Minibinder design against archaeal 50S ribosomal protein L30e

The starting design was a 94-residue minibinder that lay with its first two helices against the target, archaeal 50S ribosomal protein L30e. All structures and binding effects were predicted by computation, not measured.

Target sequence: MAKTKRGSTELADVNRELQKVVNGGELLIGAKETVKALKRKEAKLVIYASNCPEELRDNFKDADRGEAEEVIYYKYPANSLELGLACGKPYSIASLCITDAGESELLRLRTYNVSHEVQIEGINVNR

Starting binder sequence: SSEELREAARRLFEIFQRAERFAEELLAEDDDDDEEEEEEIEYLIRSFEDYKQEMQEMIDELEEEEGDEEARILIYEAREYMRKAEILKSELRR

From binder helix 1, Arg11, Ile15, Arg18 and Phe22 met the target's helical Leu81, Glu82 and Leu85 and its loop residues Pro90 and Tyr91. From helix 2, Tyr43, Ser47, Asp50, Tyr51 and Glu54 met target Asn79, Ser80, Leu81, Tyr91 and Ser92. Each variant was made from the best design so far and compared with it. Swaps always refer to binder residues.

Variant 1. Glu40Asp shortened a helix 2 residue that grazed target Tyr91. The predicted change in binding was a decrease. No reliable pose emerged, and so faint an original contact did little to explain the loss.

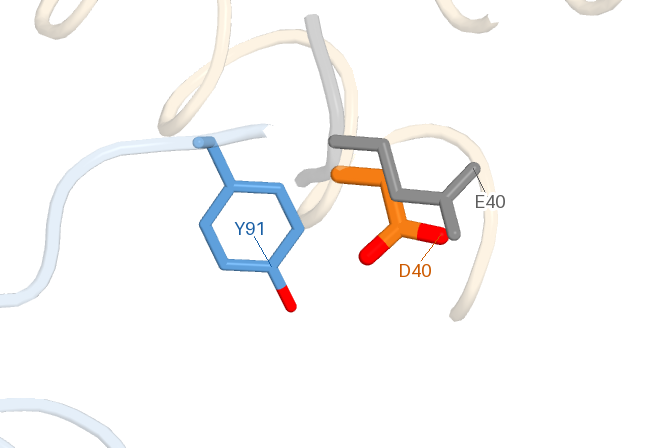
Glu40Asp beside target Tyr91, with the old side chain gray, the new one orange and target residues blue. The close-ups each come from a single predicted structure, whose polar contacts are dashed; the text counts only contacts that most of the models share.

Variant 2. Glu4Gln, Phe22Tyr and Ser47Arg came together. Glu4 had brushed target Lys3, Phe22 had rested on Pro90 and Tyr91, and Ser47 had touched Tyr91 and hydrogen-bonded to Ser92. The combination was unfavorable for predicted binding. Its placement was uncertain. Arginine may have been too long for the serine's site, but no swap was isolated.

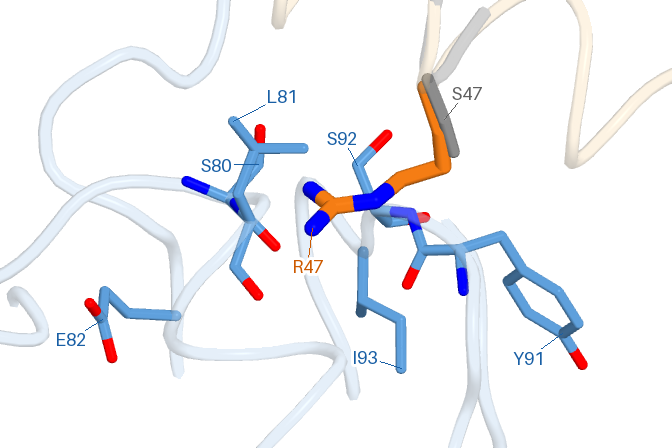
Ser47Arg overlaid on the earlier pose, near target Leu81, Tyr91 and Ser92.

Variant 3. Leu44Tyr replaced a helix 2 side chain in light contact with target Pro90 and Tyr91. Modelling suggested poorer binding. The complex could not be placed with confidence, perhaps because a large ring crowded that loop.

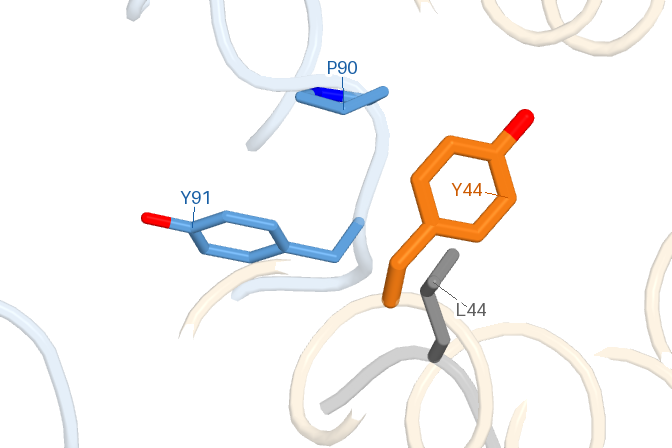
Leu44Tyr beside target Pro90 and Tyr91.

Variant 4. Asp50His changed the helix 2 residue that hydrogen-bonded to target Ser80 and Ser92 and leaned on Leu81. The variant lost predicted affinity. It had no dependable pose. A compact carboxylate can accept bonds from both serines, an arrangement the bulkier histidine probably could not reproduce.

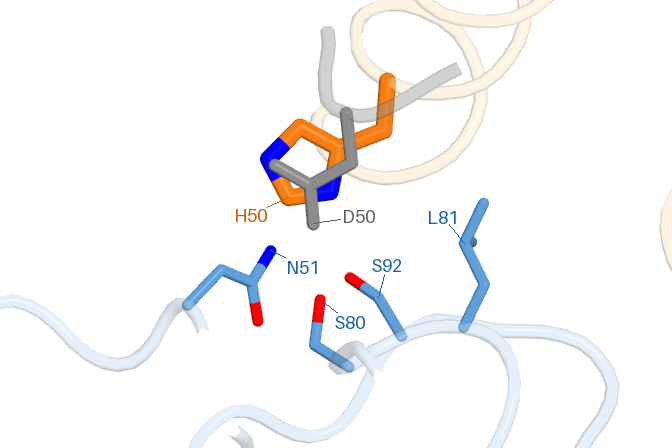
Asp50His among target Ser80, Leu81 and Ser92.

Variant 5. Glu7Arg, Ala19Glu and Glu54Gln were combined. Glu7 had no steady partner, Ala19 skimmed target Pro90, and Glu54 lay against Asn79 and hydrogen-bonded to it. The variant was predicted to bind more weakly than the best design so far. Its pose was unresolved. A long, charged side chain beside Pro90 was a possible cause, though the other swaps could have contributed.

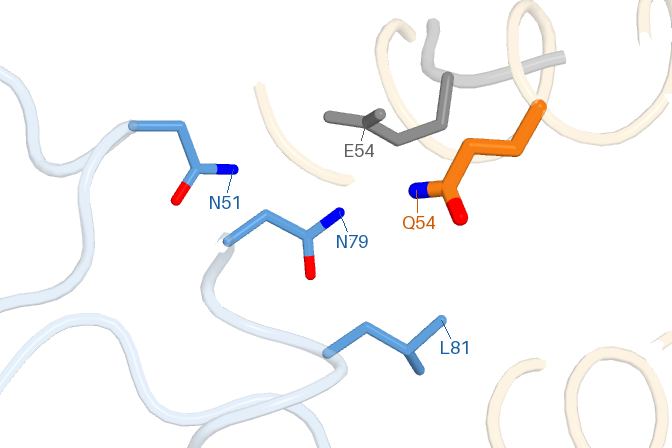
Glu54Gln near target Asn51, Asn79 and Leu81.

Variant 6. Ser47Thr added a methyl group to the helix 2 residue that touched target Tyr91 and hydrogen-bonded to the backbone and side chain of Ser92. The computed change in binding was an increase. Thr47 kept the backbone bond and packed against both Tyr91 and Ser92, probably filling a little more space while retaining a hydroxyl. The swap was carried forward.

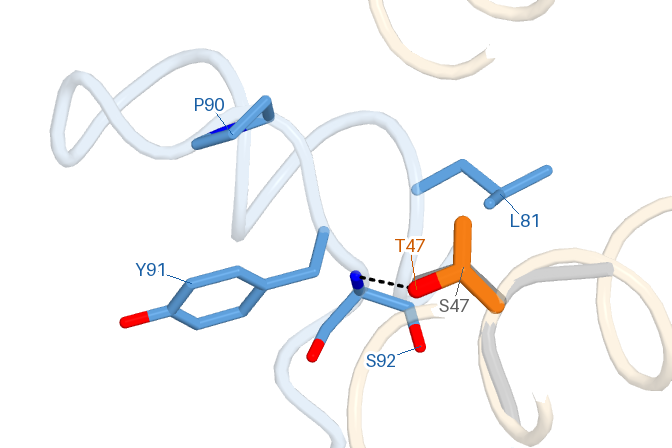
Ser47Thr beside target Pro90, Tyr91 and Ser92.

Variant 7. Arg11Met, Phe22Ile and Tyr43Lys altered both helices. Arg11 had lain against target Glu82 in a salt bridge, Phe22 against Pro90, and Tyr43 against Tyr91. The set was strongly unfavorable for predicted binding. No trustworthy pose was found. Removing both aromatic rings may have left the target loop poorly covered, but the effects could not be separated.

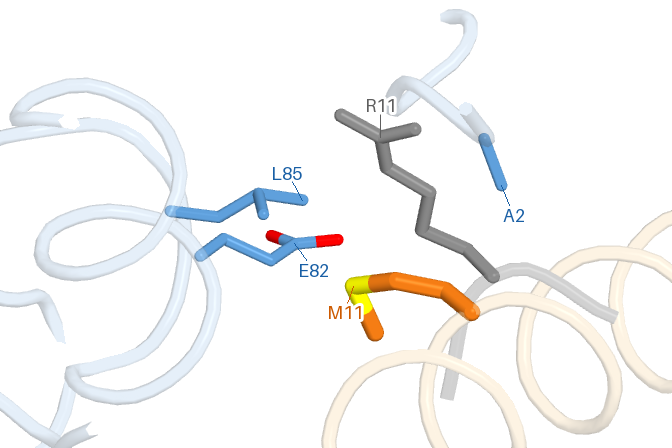
Arg11Met near target Glu82 and Leu85.

Variant 8. Ala19Lys lengthened a helix 1 residue that just reached target Pro90. The calculation suggested much poorer binding. The binder had no settled position on the target. Alanine's slight contact probably concealed a tight space, ill suited to a long, charged side chain.

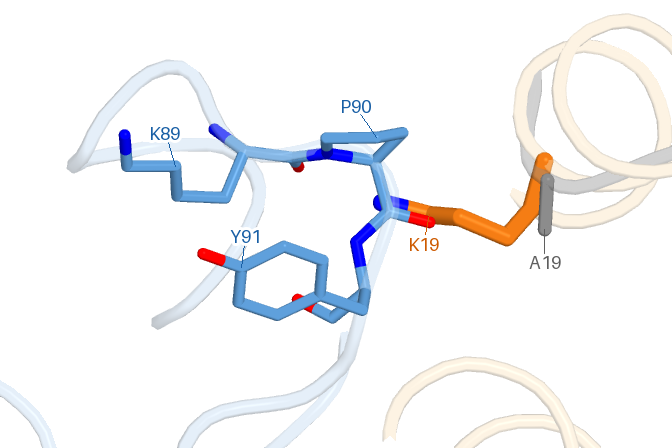
Ala19Lys overlaid on the earlier pose, near target Lys89, Pro90 and Tyr91.

Variant 9. Arg11Leu replaced the helix 1 residue that packed against target Glu82 and formed a salt bridge with it. The variant gained a great deal of predicted affinity. Leu11 still lay against Glu82, and binder Ile15 regained packing on target Leu85. A compact nonpolar side chain may have seated the helix better than a flexible arginine, whose exposed salt bridge competed with water. The swap was kept.

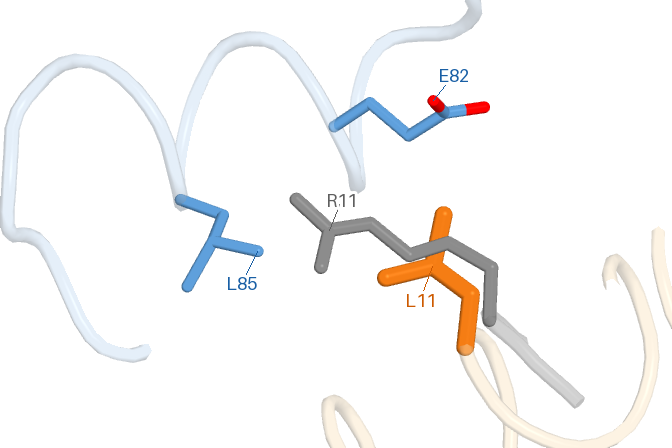
Arg11Leu beside target Glu82 and Leu85.

Variant 10. Ala8Asp, Tyr43Arg and Leu44Ile came together. Ala8 had no steady contact, Tyr43 rested on target Tyr91, and Leu44 grazed Pro90 and Tyr91. The variant was modelled as a stronger binder than the best design so far. Arg43 both packed on Tyr91 and hydrogen-bonded to it, Ile44 also packed there, and Asp8 had no lasting partner. A closer grip on Tyr91 was a plausible reason, though no swap could be credited alone. All three were carried forward.

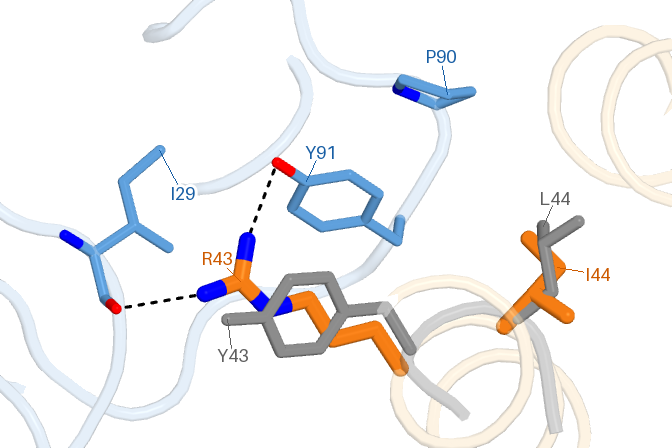
Tyr43Arg and Leu44Ile near target Ile29, Pro90 and Tyr91.

Variant 11. Glu4Asp shortened a residue early in helix 1 that brushed target Arg6. Predicted binding showed essentially no change. Asp4 made no steady contact, suggesting that the original touch mattered little. Glu4 stayed.

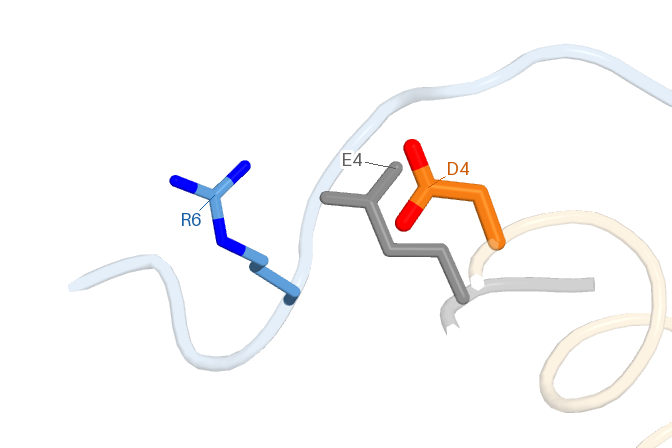
Glu4Asp near target Arg6.

Variant 12. Ala19Ser added a hydroxyl to the residue skimming target Pro90. It was about neutral for predicted binding. Ser19 hydrogen-bonded to the Pro90 backbone. It was apparently small enough to fit, but the bond may only have repaid the cost of shedding water. Ala19 was retained.

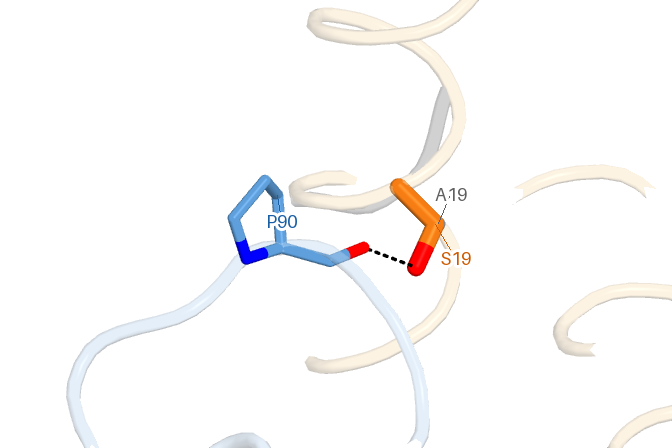
Ala19Ser beside target Pro90.

Variant 13. Tyr51Leu replaced a helix 2 ring that lay on target Leu81. Modelling suggested roughly unchanged binding. Leu51 covered the same residue, although binder Glu54 lost its hydrogen bond and packing with target Asn79. Either hydrophobic side chain seemed adequate here, and Tyr51 stayed.

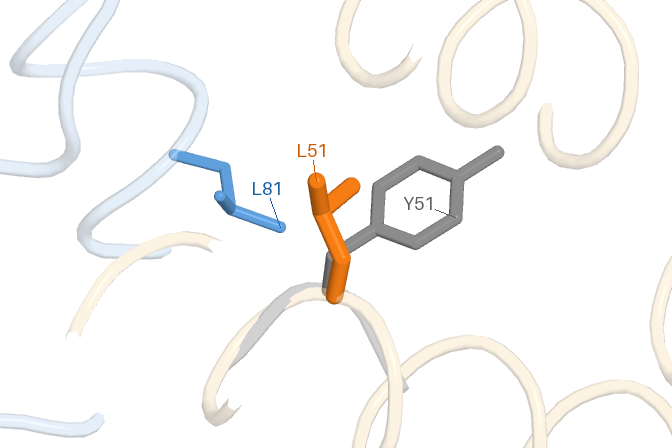
Tyr51Leu beside target Leu81.

Variant 14. Ile15Leu moved the branch point of the helix 1 side chain that packed on target Leu81 and Leu85. The variant lost much of its predicted affinity. Leu15 touched target Met1 and Leu85 but no longer Leu81. Binder Phe22 gained contact with Tyr91, while Leu11, Arg18 and Glu54 lost their packing on target Glu82, Leu85 and Asn79, respectively. Isoleucine's shape probably kept the wider interface aligned.

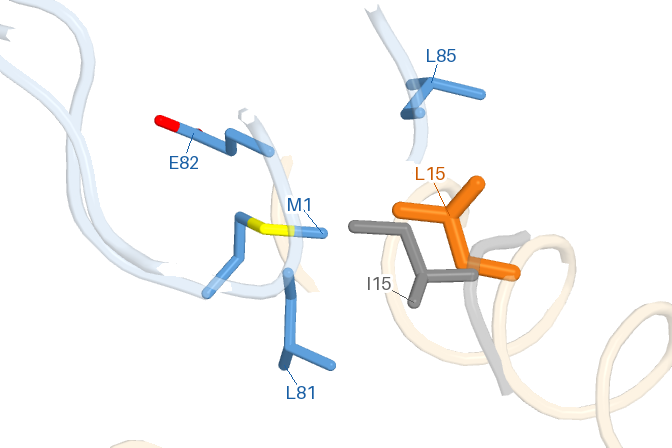
Ile15Leu among target Met1, Leu81, Glu82 and Leu85.

Variant 15. Ala19Tyr, Arg43Lys and Tyr51Arg were combined. Ala19 had grazed target Pro90, Arg43 had packed on and hydrogen-bonded to Tyr91, and Tyr51 had covered Leu81. The variant was predicted to be a far weaker binder than the best design so far. No convincing pose emerged. Crowding at position 19 would fit the earlier results, but a weakened hold on Tyr91 or a charge against Leu81 could also have contributed.

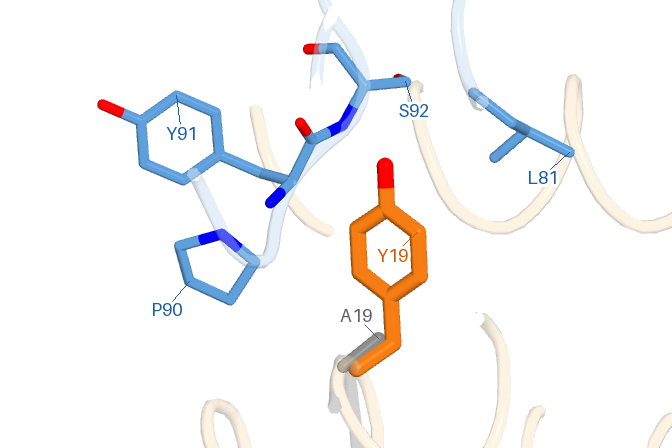
Ala19Tyr overlaid on the earlier pose, near target Pro90, Tyr91 and Ser92.

Variant 16. Glu4Arg reversed the charge of the residue brushing target Arg6. The computed change in binding was negligible. Arg4 found no steady partner, again suggesting a position outside the working interface. The swap was not kept.

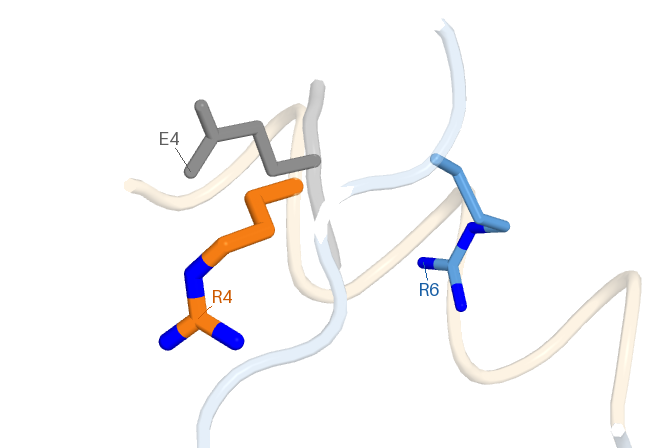
Glu4Arg near target Arg6.

Variant 17. Glu54Asp shortened the helix 2 residue that hydrogen-bonded to target Asn79 and packed on Asn79 and Leu81. It was unfavorable for predicted binding. Asp54 kept the hydrogen bond and the Leu81 contact and added a salt bridge to target Lys3, but no longer packed on Asn79. Glutamate's extra reach may have fitted better, with the new bridge failing to compensate.

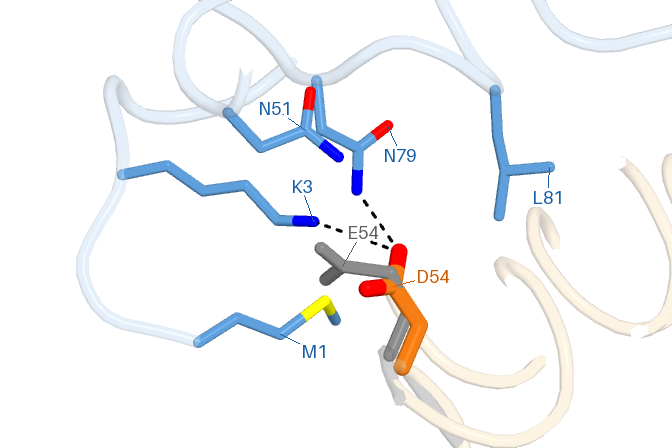
Glu54Asp among target Lys3, Asn79 and Leu81.

Variant 18. Ile44Val trimmed a side chain that packed on target Tyr91. The calculation suggested about the same binding. Val44 only grazed Tyr91, so close packing from this position was apparently dispensable. Ile44 stayed.

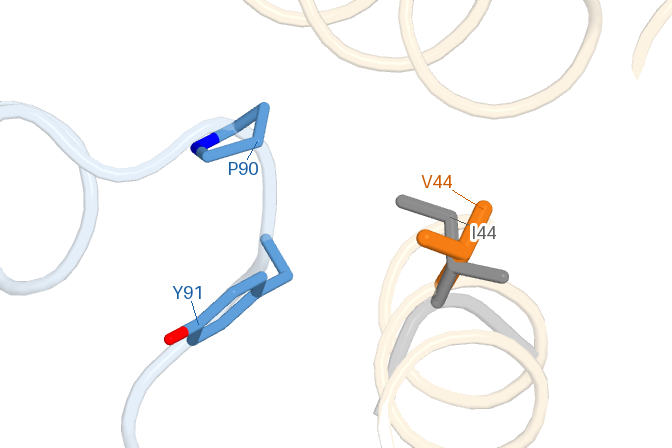
Ile44Val beside target Pro90 and Tyr91.

The best design overall was variant 10, carrying Ala8Asp, Arg11Leu, Tyr43Arg, Leu44Ile and Ser47Thr. It had a confidently modelled interface and was predicted to bind far better than the start.

Final binder sequence: SSEELREDARLLFEIFQRAERFAEELLAEDDDDDEEEEEEIERIIRTFEDYKQEMQEMIDELEEEEGDEEARILIYEAREYMRKAEILKSELRR

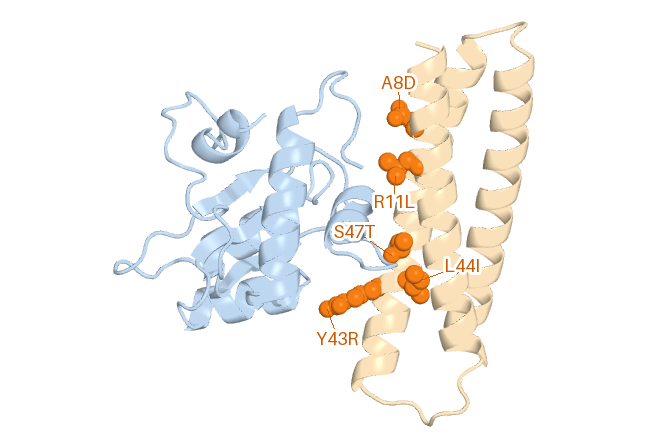
The final complex, with the target pale blue, the binder pale orange and side chains differing from the start as orange spheres.

On binder helix 1, the predictions favored nonpolar packing against the target's helix, with leucine at 11 on Glu82 and, specifically, isoleucine at 15 on Leu81 and Leu85. Arg18 and Phe22 completed this face against target Leu85 and Pro90, though neither was changed alone. Position 19 suited a small residue, alanine or serine.

On helix 2, they favored threonine at 47, which packed on target Tyr91 and in the final model hydrogen-bonded to both the backbone and side chain of Ser92. They also favored aspartate at 50 between target Ser80 and Ser92, tyrosine or leucine at 51 over Leu81, and glutamate at 54 against Asn79. Arginine at 43 and isoleucine or valine at 44 were compatible with target Tyr91, although Arg43 was never isolated.

The predictions argued against large side chains at 19, tyrosine at 44, histidine at 50, leucine at 15, and shortening the glutamates at 40 and 54. Overall, they favored side chains closely fitted to the target's leucines and Pro90–Ser92 loop over added salt bridges at the rim.